# Substitutions in a minibinder against a Serratia tail fiber assembly protein

The target is a tail fiber assembly protein from Serratia, or possibly one domain of it.

Target sequence: MMAYKFSAKTNSFYPAAMLEDYRQAGTLPDDLIDTDEEEYRTYTATPPVGKVRGANEHGAPAWVIPPPPTQEQLEMAALLEKNRRTEEAEAYIAPLARAEKYDIATPEERGLLVSWEKYSVQLSRIKPEAAPDIDWPQPPQ

Starting binder sequence: SIDSFFYYLFYQIKEAEPGGEKGLEQLEKQYEKQAKEVEKELKNKKEKRIAEFYKIVFKVLLEQAKKKVKAQ

Modelled complex:
């Protein structure tokens, strides 16, 4: 029996009985349309795989393909991951390099040092601008 | 098809944030399971490289969401 309205601007349903409360709070959208119980039930349920709730060209709820991440978001993510991996590599290298410097490194430690230093060089060559097509090197084990 | 799957996962982080760290951890486990299934169907090195990057993007965004929820 309860009627709901939908706002494309907020991508949300509003109980018709509570519109005055939203208006007094200053959060009532100006693009509300009527929806029926079936629309409300459909578009508040779990979306189909690969879809999200959005609005069609008439302002009604619909299942839409989500927008892709922007290139700026991809490049920022690549830069953050490059920095995270570089800091990790430096943390492994520092004690291994000291052990080698003072001639107390084990054969295993020397091998790890070489592996981490090569990995760090490969990281330095990553260009975040090439996201999402980046060939990330594998860290040593 | 593959692009739609990975783009959908970006929106799932927003939907899981009200559940706090536990909600975000559940999303992470679900993502790992679903990503393994999609990766079995990838056909060439370019698709595999792009899929690997989207896993990285998801992980970065998930960690930012975890920090945001924890700070509140």
């Amino acid at each position: 029996m309860m009627a709901y309205k939908f706002s494309a601007k907020t991508n949300s349903f509003y109980p018709a009985a509570m519109l005055e409360d939203y208006r007094q709070a200053g959060t009532l959208p100006d693009d509300l349309i009527d929806t029926d119980e079936e629309e409300y039930r459909t578009y508040t349920a779990t979306p189909p795989v690969g879809k999200v709730r959005g609005a069609n060209e008439h302002g009604a709820p619909a299942w839409v393909i989500p927008p892709p991440p922007t290139q700026e978001q991809l490049e920022m993510a690549a830069l953050l991951e490059k920095n995270r991996r570089t800091e990790e590599a430096e943390a492994y290298i520092a004690p291994l390099a000291r052990a080698e410097k003072y001639d107390i490194a084990t054969p295993e430690e020397r091998g790890l040092l070489v592996s981490w230093e090569k990995y760090s060089v490969q990281l330095s060559r990553i260009k975040p601008e090439a996201a999402p097509d980046i060939d990330w090197p594998q860290p040593p084990q | 098809s593959i692009d739609s799957f990975f783009y959908y996962l970006f929106y799932q982080i927003k939907e899981a944030e009200p559940g706090g760290e536990k909600g975000l951890e559940q999303l992470e486990k679900q993502y790992e399971k679903q990503a393994k299934e999609v990766e079995k169907e990838l056909k060439n090195k370019k698709e595999k490289r792009i899929a690997e990057f989207y896993k990285i993007v998801f992980k970065v965004l998930l960690e930012q969401a975890k920090k945001k929820v924890k700070a509140q």

All structures and binding effects described here are computational predictions, not laboratory measurements.

## Mutant 1: I50L and F53K

In the binder's third helix, I50 becomes its isomer leucine and aromatic F53 becomes a charged lysine. Neither has contacts to assign, because the starting design has no reliable docked position.

Predicted binding is essentially unchanged. The mutant is no easier to place on the target, and the starting design remains the incumbent, the best design so far.

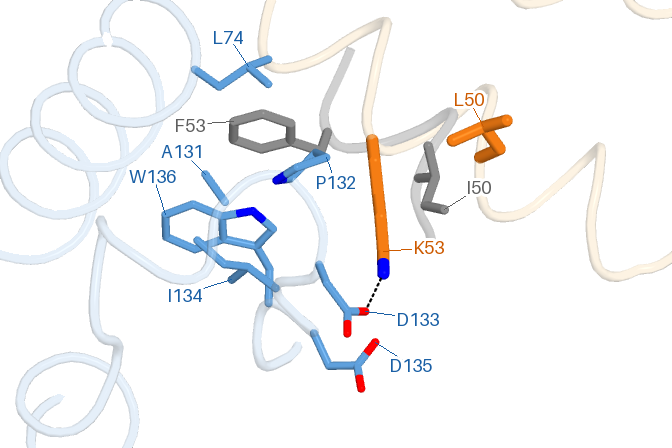
I50L and F53K with target L74 and A131 through W136, showing old side chains in gray, new ones in orange and target residues in blue. Throughout, dashed lines are the polar contacts of just the one model drawn; some don't hold up in repeat predictions, and the text doesn't count them.

## Mutant 2: R49F

Binder R49, also in helix 3 and without defined contacts, trades its positive charge for an aromatic ring.

The mutant is a poorer predicted binder and is dropped. Its placement is still uncertain, so no contact explains the decline.

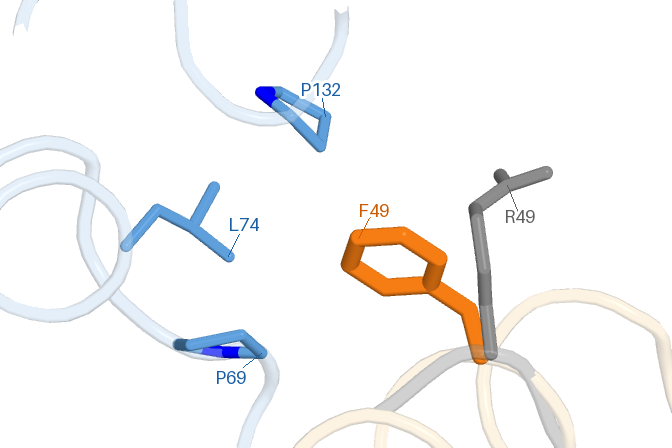
R49F with target P69, L74 and P132, the old binder overlaid on the new pose.

## Mutant 3: V57L

Farther along helix 3, binder V57, which likewise has no established contacts, grows by one carbon to leucine.

This substitution is expected to enhance affinity, and the mutant becomes the incumbent. A credible complex now appears, with L57 resting against target P69 and A77. Leucine probably reaches a nonpolar patch that valine is too short to fill, and it also suits a helix better.

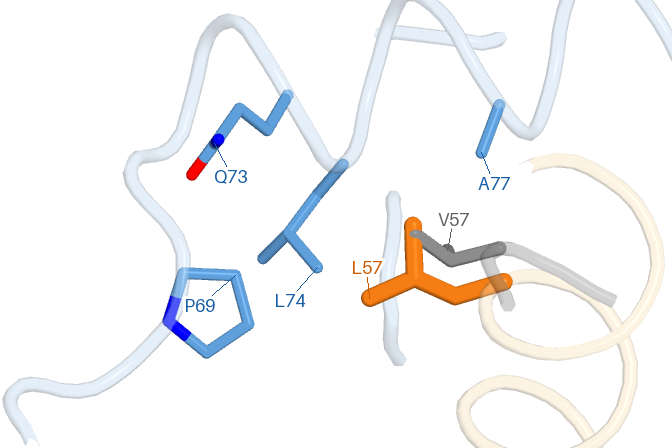
V57L with target P69, Q73, L74 and A77.

## Mutant 4: K46W

Binder K46, in helix 3, only grazes target D133. A bulky tryptophan takes its place.

Predicted binding is much weaker, and the incumbent stays. The binder no longer docks convincingly. So light a contact hardly explains the drop, though a flexible positive side chain may suit this acidic loop better than a large ring.

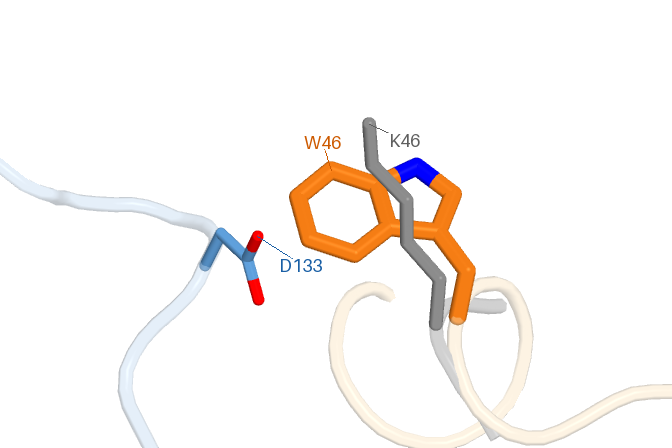
K46W beside target D133, the mutant overlaid on the earlier design's pose.

## Mutant 5: Y54I and V60A

Two helix 3 residues shrink: binder Y54, which brushes target P69 and L74, and V60, which lies against target A77 and L80.

The pair underperforms in silico and is discarded. The binding arrangement becomes uncertain, plausibly because nonpolar surface is lost, but the cost cannot be divided between the substitutions.

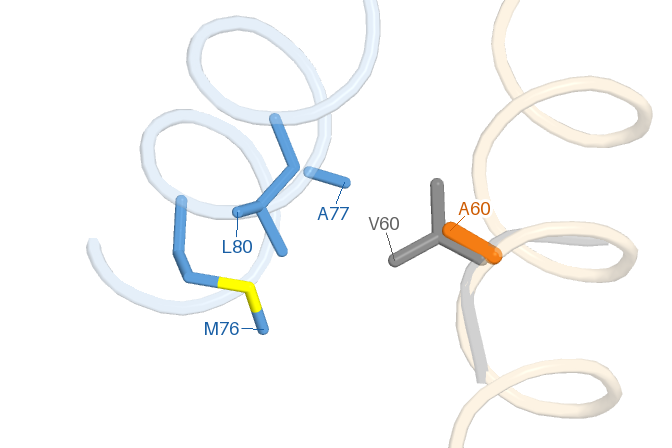
V60A with target M76, A77 and L80, the mutant overlaid on the earlier design's pose.

## Mutant 6: F53A

The ring of binder F53 contacts target L74, A78, A131 and P132. Alanine cuts it back to a methyl group.

The result is a better predicted binder and the new incumbent, carrying V57L and F53A. A53 keeps only the P132 contact, but its neighbors engage differently. Binder K45 gains a salt bridge to target D135, while R49 exchanges its packing on D135 for a salt bridge and settles against D133. The ring may have been a wedge, with its removal letting the helix sit better against the acidic loop.

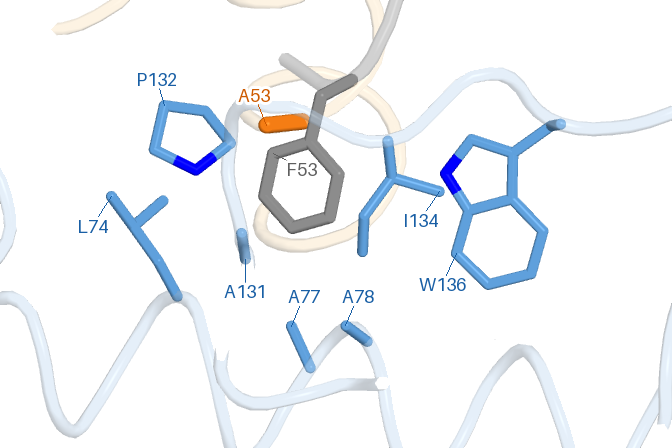
F53A with target L74, A77, A78, A131, P132, I134 and W136.

## Mutant 7: Y8L and Y11K

Two tyrosines in the binder's first helix change together. Y8 sits against target V49 and G50. Y11 lies on target P66 and P67 and hydrogen-bonds to the P67 backbone.

The combination is expected to reduce affinity and is not kept. L8 retains only V49, K11 merely skims target V52, and binder V60 loses touch with target M76. Aromatic rings fit well against prolines and exposed backbone, so losing that fit and the hydrogen bond is a likely cause, although neither tyrosine is tested alone.

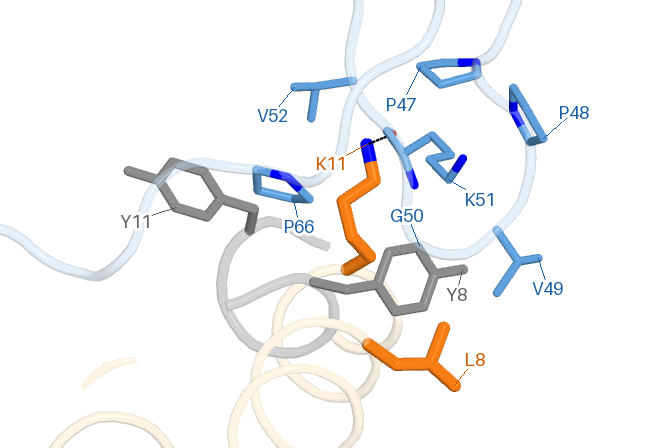
Y8L and Y11K with target P47 through V52 and P66.

## Mutant 8: L57Q

Binder L57, now nestled among target P69, Q73 and A77, is replaced by glutamine, similar in size but polar.

The substitution is predicted to be severely damaging, so leucine stays. No dependable complex remains. Burying an amide here probably costs hydrogen bonds to water that the patch cannot replace.

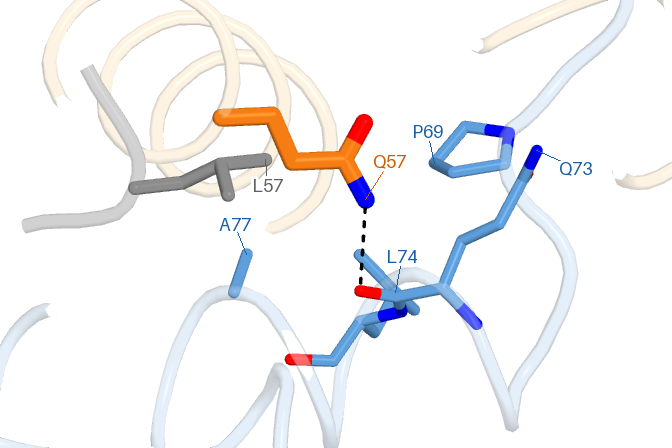
L57Q with target P69, Q73, L74 and A77.

## Mutant 9: Y54R

In the incumbent, binder Y54 packs against target P69 and L74. Arginine substitutes a long, charged chain for its ring.

This mutant underperforms badly in silico and is set aside, with its docking unresolved. Proline and leucine offer nothing to compensate a charge. Together with mutant 5, this suggests a preference for a broad aromatic face.

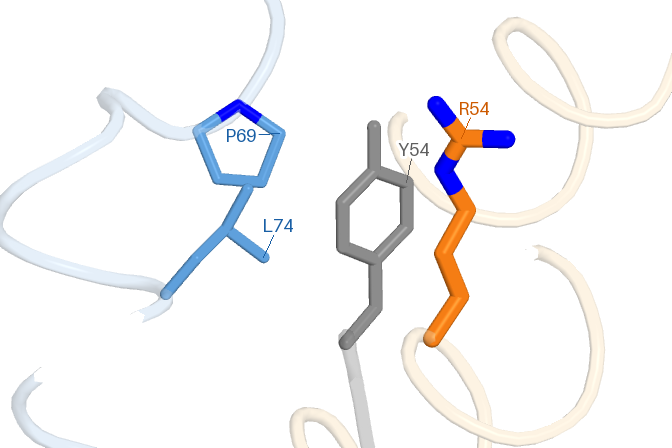
Y54R with target P69 and L74.

## Mutant 10: R49K and A53R

Binder R49, which leans on target D133 and forms a salt bridge with D135, becomes lysine. A53, against target P132, becomes arginine.

Predicted binding is far weaker, and the incumbent holds. The binder has no clear position on the target. Renewed crowding at 53 would fit the gain from F53A, but lysine's different geometry at 49 could also contribute.

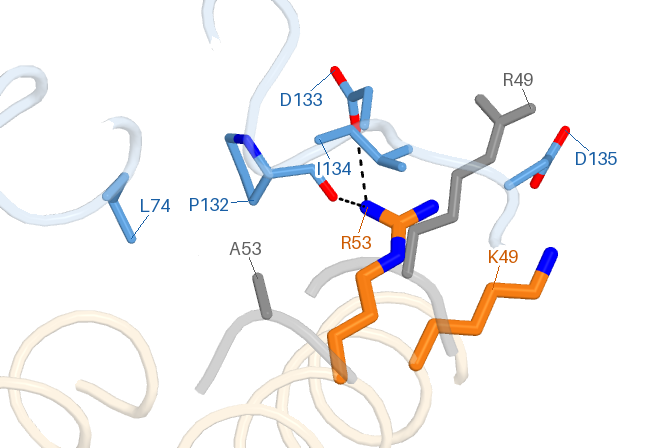
R49K and A53R with target L74 and P132 through D135.

## Mutant 11: R49N and I50K

Binder R49, the partner of target D133 and D135, shortens to a neutral asparagine. I50, which rests on target P132, becomes lysine.

The mutant outperforms the incumbent in silico and replaces it, adding both substitutions to V57L and F53A. N49 hydrogen-bonds to target D133 and packs against I134, while K50 only grazes P132. Binder Y8 loses its contact with target V49. A short amide may fit this loop more closely, and K50 may preserve a favorable positive charge near the aspartates, but neither can be credited alone.

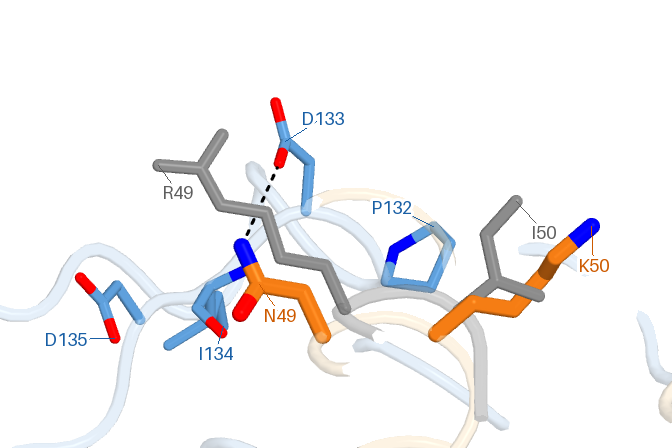
R49N and I50K with target P132, D133, I134 and D135.

## Mutant 12: L57R and V60T

Binder L57, on target P69, Q73 and A77, gains a charge as arginine. V60, on target M76, A77 and L80, gains a hydroxyl as threonine.

The pair is expected to reduce affinity sharply and is rejected. The complex is no longer well defined. Both substitutions bring polar groups onto a largely nonpolar surface, and mutant 8 suggests that the change at 57 could be enough.

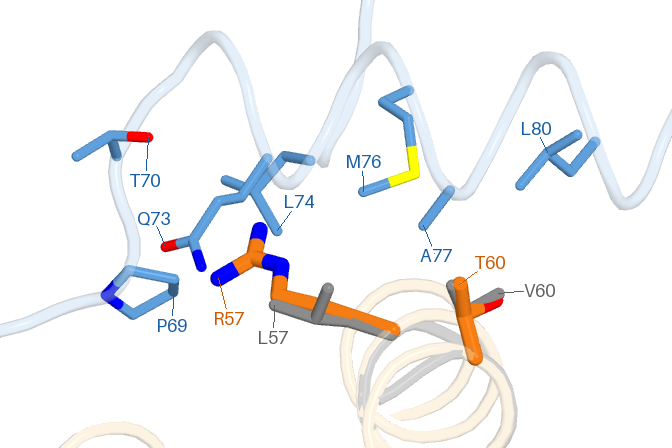
L57R and V60T with target P69, T70, Q73, L74, M76, A77 and L80, the mutant overlaid on the earlier design's pose.

## Mutant 13: N49D and L57V

Binder N49, in contact with target D133 and I134, becomes aspartate. L57 reverts to valine at the patch formed by target P69, Q73 and A77.

This is a much poorer predicted binder, and neither substitution carries forward. Reliable docking disappears. D49 would probably be repelled by the target's aspartates, and valine undoes the earlier gain at 57, so either could be responsible.

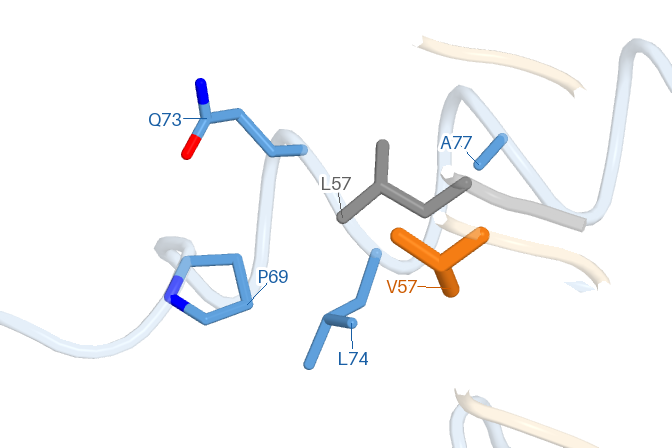
L57V with target P69, Q73, L74 and A77.

## Mutant 14: L61F

Binder L61, late in helix 3, makes only glancing contact with target Q73. Phenylalanine enlarges it.

Predicted binding is weaker, and L61 is retained. Yet F61 packs against Q73, binder S4 picks up target G50, and Y11 picks up target P67. These contacts do not explain the decline, and they show that touching more of the target need not improve a prediction.

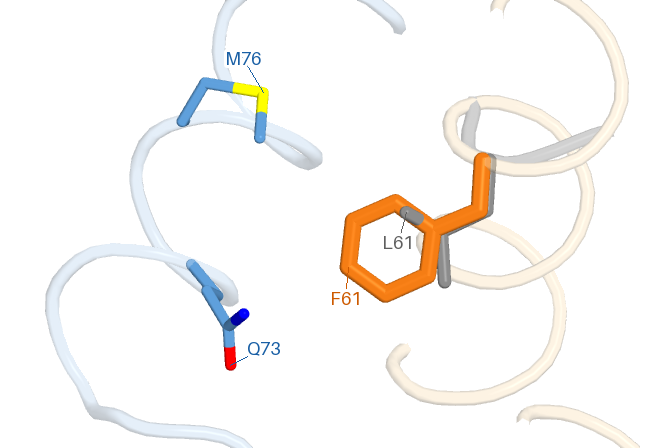
L61F with target Q73 and M76, the old binder overlaid on the new pose.

## Mutant 15: L57G

Glycine removes the side chain that binder L57 presents to target P69, Q73 and A77.

The change is predicted to be highly damaging and is not adopted. The binder cannot be placed with any certainty. Glycine likely leaves the patch unfilled and loosens the helix, consistent with a need for leucine's nonpolar bulk.

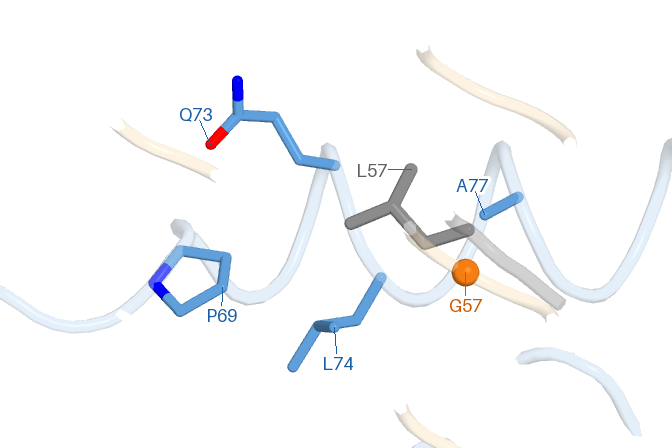
L57G with target P69, Q73, L74 and A77.

## Mutant 16: L61I

Binder L61, lightly touching target Q73, becomes isoleucine, which branches closer to the backbone.

The mutant underperforms in silico, leaving the incumbent in place. I61 has no consistent target contact, although binder N49 gains a hydrogen bond to target D135. Since phenylalanine also fares worse, leucine's shape or helix preference may matter more than its direct contact.

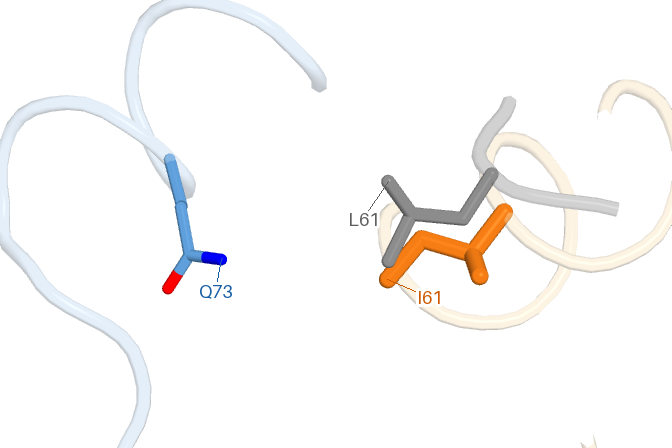
L61I beside target Q73.

## The final design and what the target favors

The best design is mutant 11, carrying R49N, I50K, F53A and V57L. It is a far better predicted binder than the start, with a confidently modelled interface.

Final binder sequence: SIDSFFYYLFYQIKEAEPGGEKGLEQLEKQYEKQAKEVEKELKNKKEKNKAEAYKILFKVLLEQAKKKVKAQ

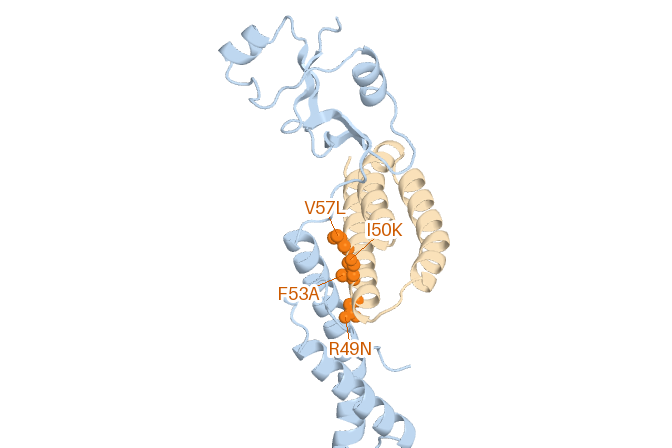
The whole final complex, with the target pale blue, the binder pale orange and side chains that differ from the start as orange spheres.

The predictions favor a nonpolar center on binder helix 3. Leucine at 57, against target P69, Q73 and A77, is the clearest preference, as every smaller, polar or charged alternative tried fares worse. Around it, binder Y54 covers target P69 and L74, and V60 meets M76, A77 and L80. Binder I56, never varied, contacts target A77, E81 and W136. Position 53, facing target P132, does best with a small alanine.

On helix 1, the modelled interface relies on aromatic rings. Binder Y7 lies along target P66 through P69, Y8 meets G50 and P66, F10 meets P69, and Y11 meets V52 and P66. Only Y8 and Y11 are tested, and only together.

Near the target's acidic loop, the predictions favor hydrogen-bond donors and positive charge. Binder K45 pairs with target D135, and N49, introduced with K50, hydrogen-bonds to D133. Elsewhere, the untested binder E52 forms a salt bridge with target R85.

The predictions argue against polar groups in the nonpolar center, bulk at 53, large rings at 46 or 49, removing both tyrosines at 8 and 11, and replacing L61 with phenylalanine or isoleucine. Negative charge at 49 also looks unfavorable, though it is never tested alone.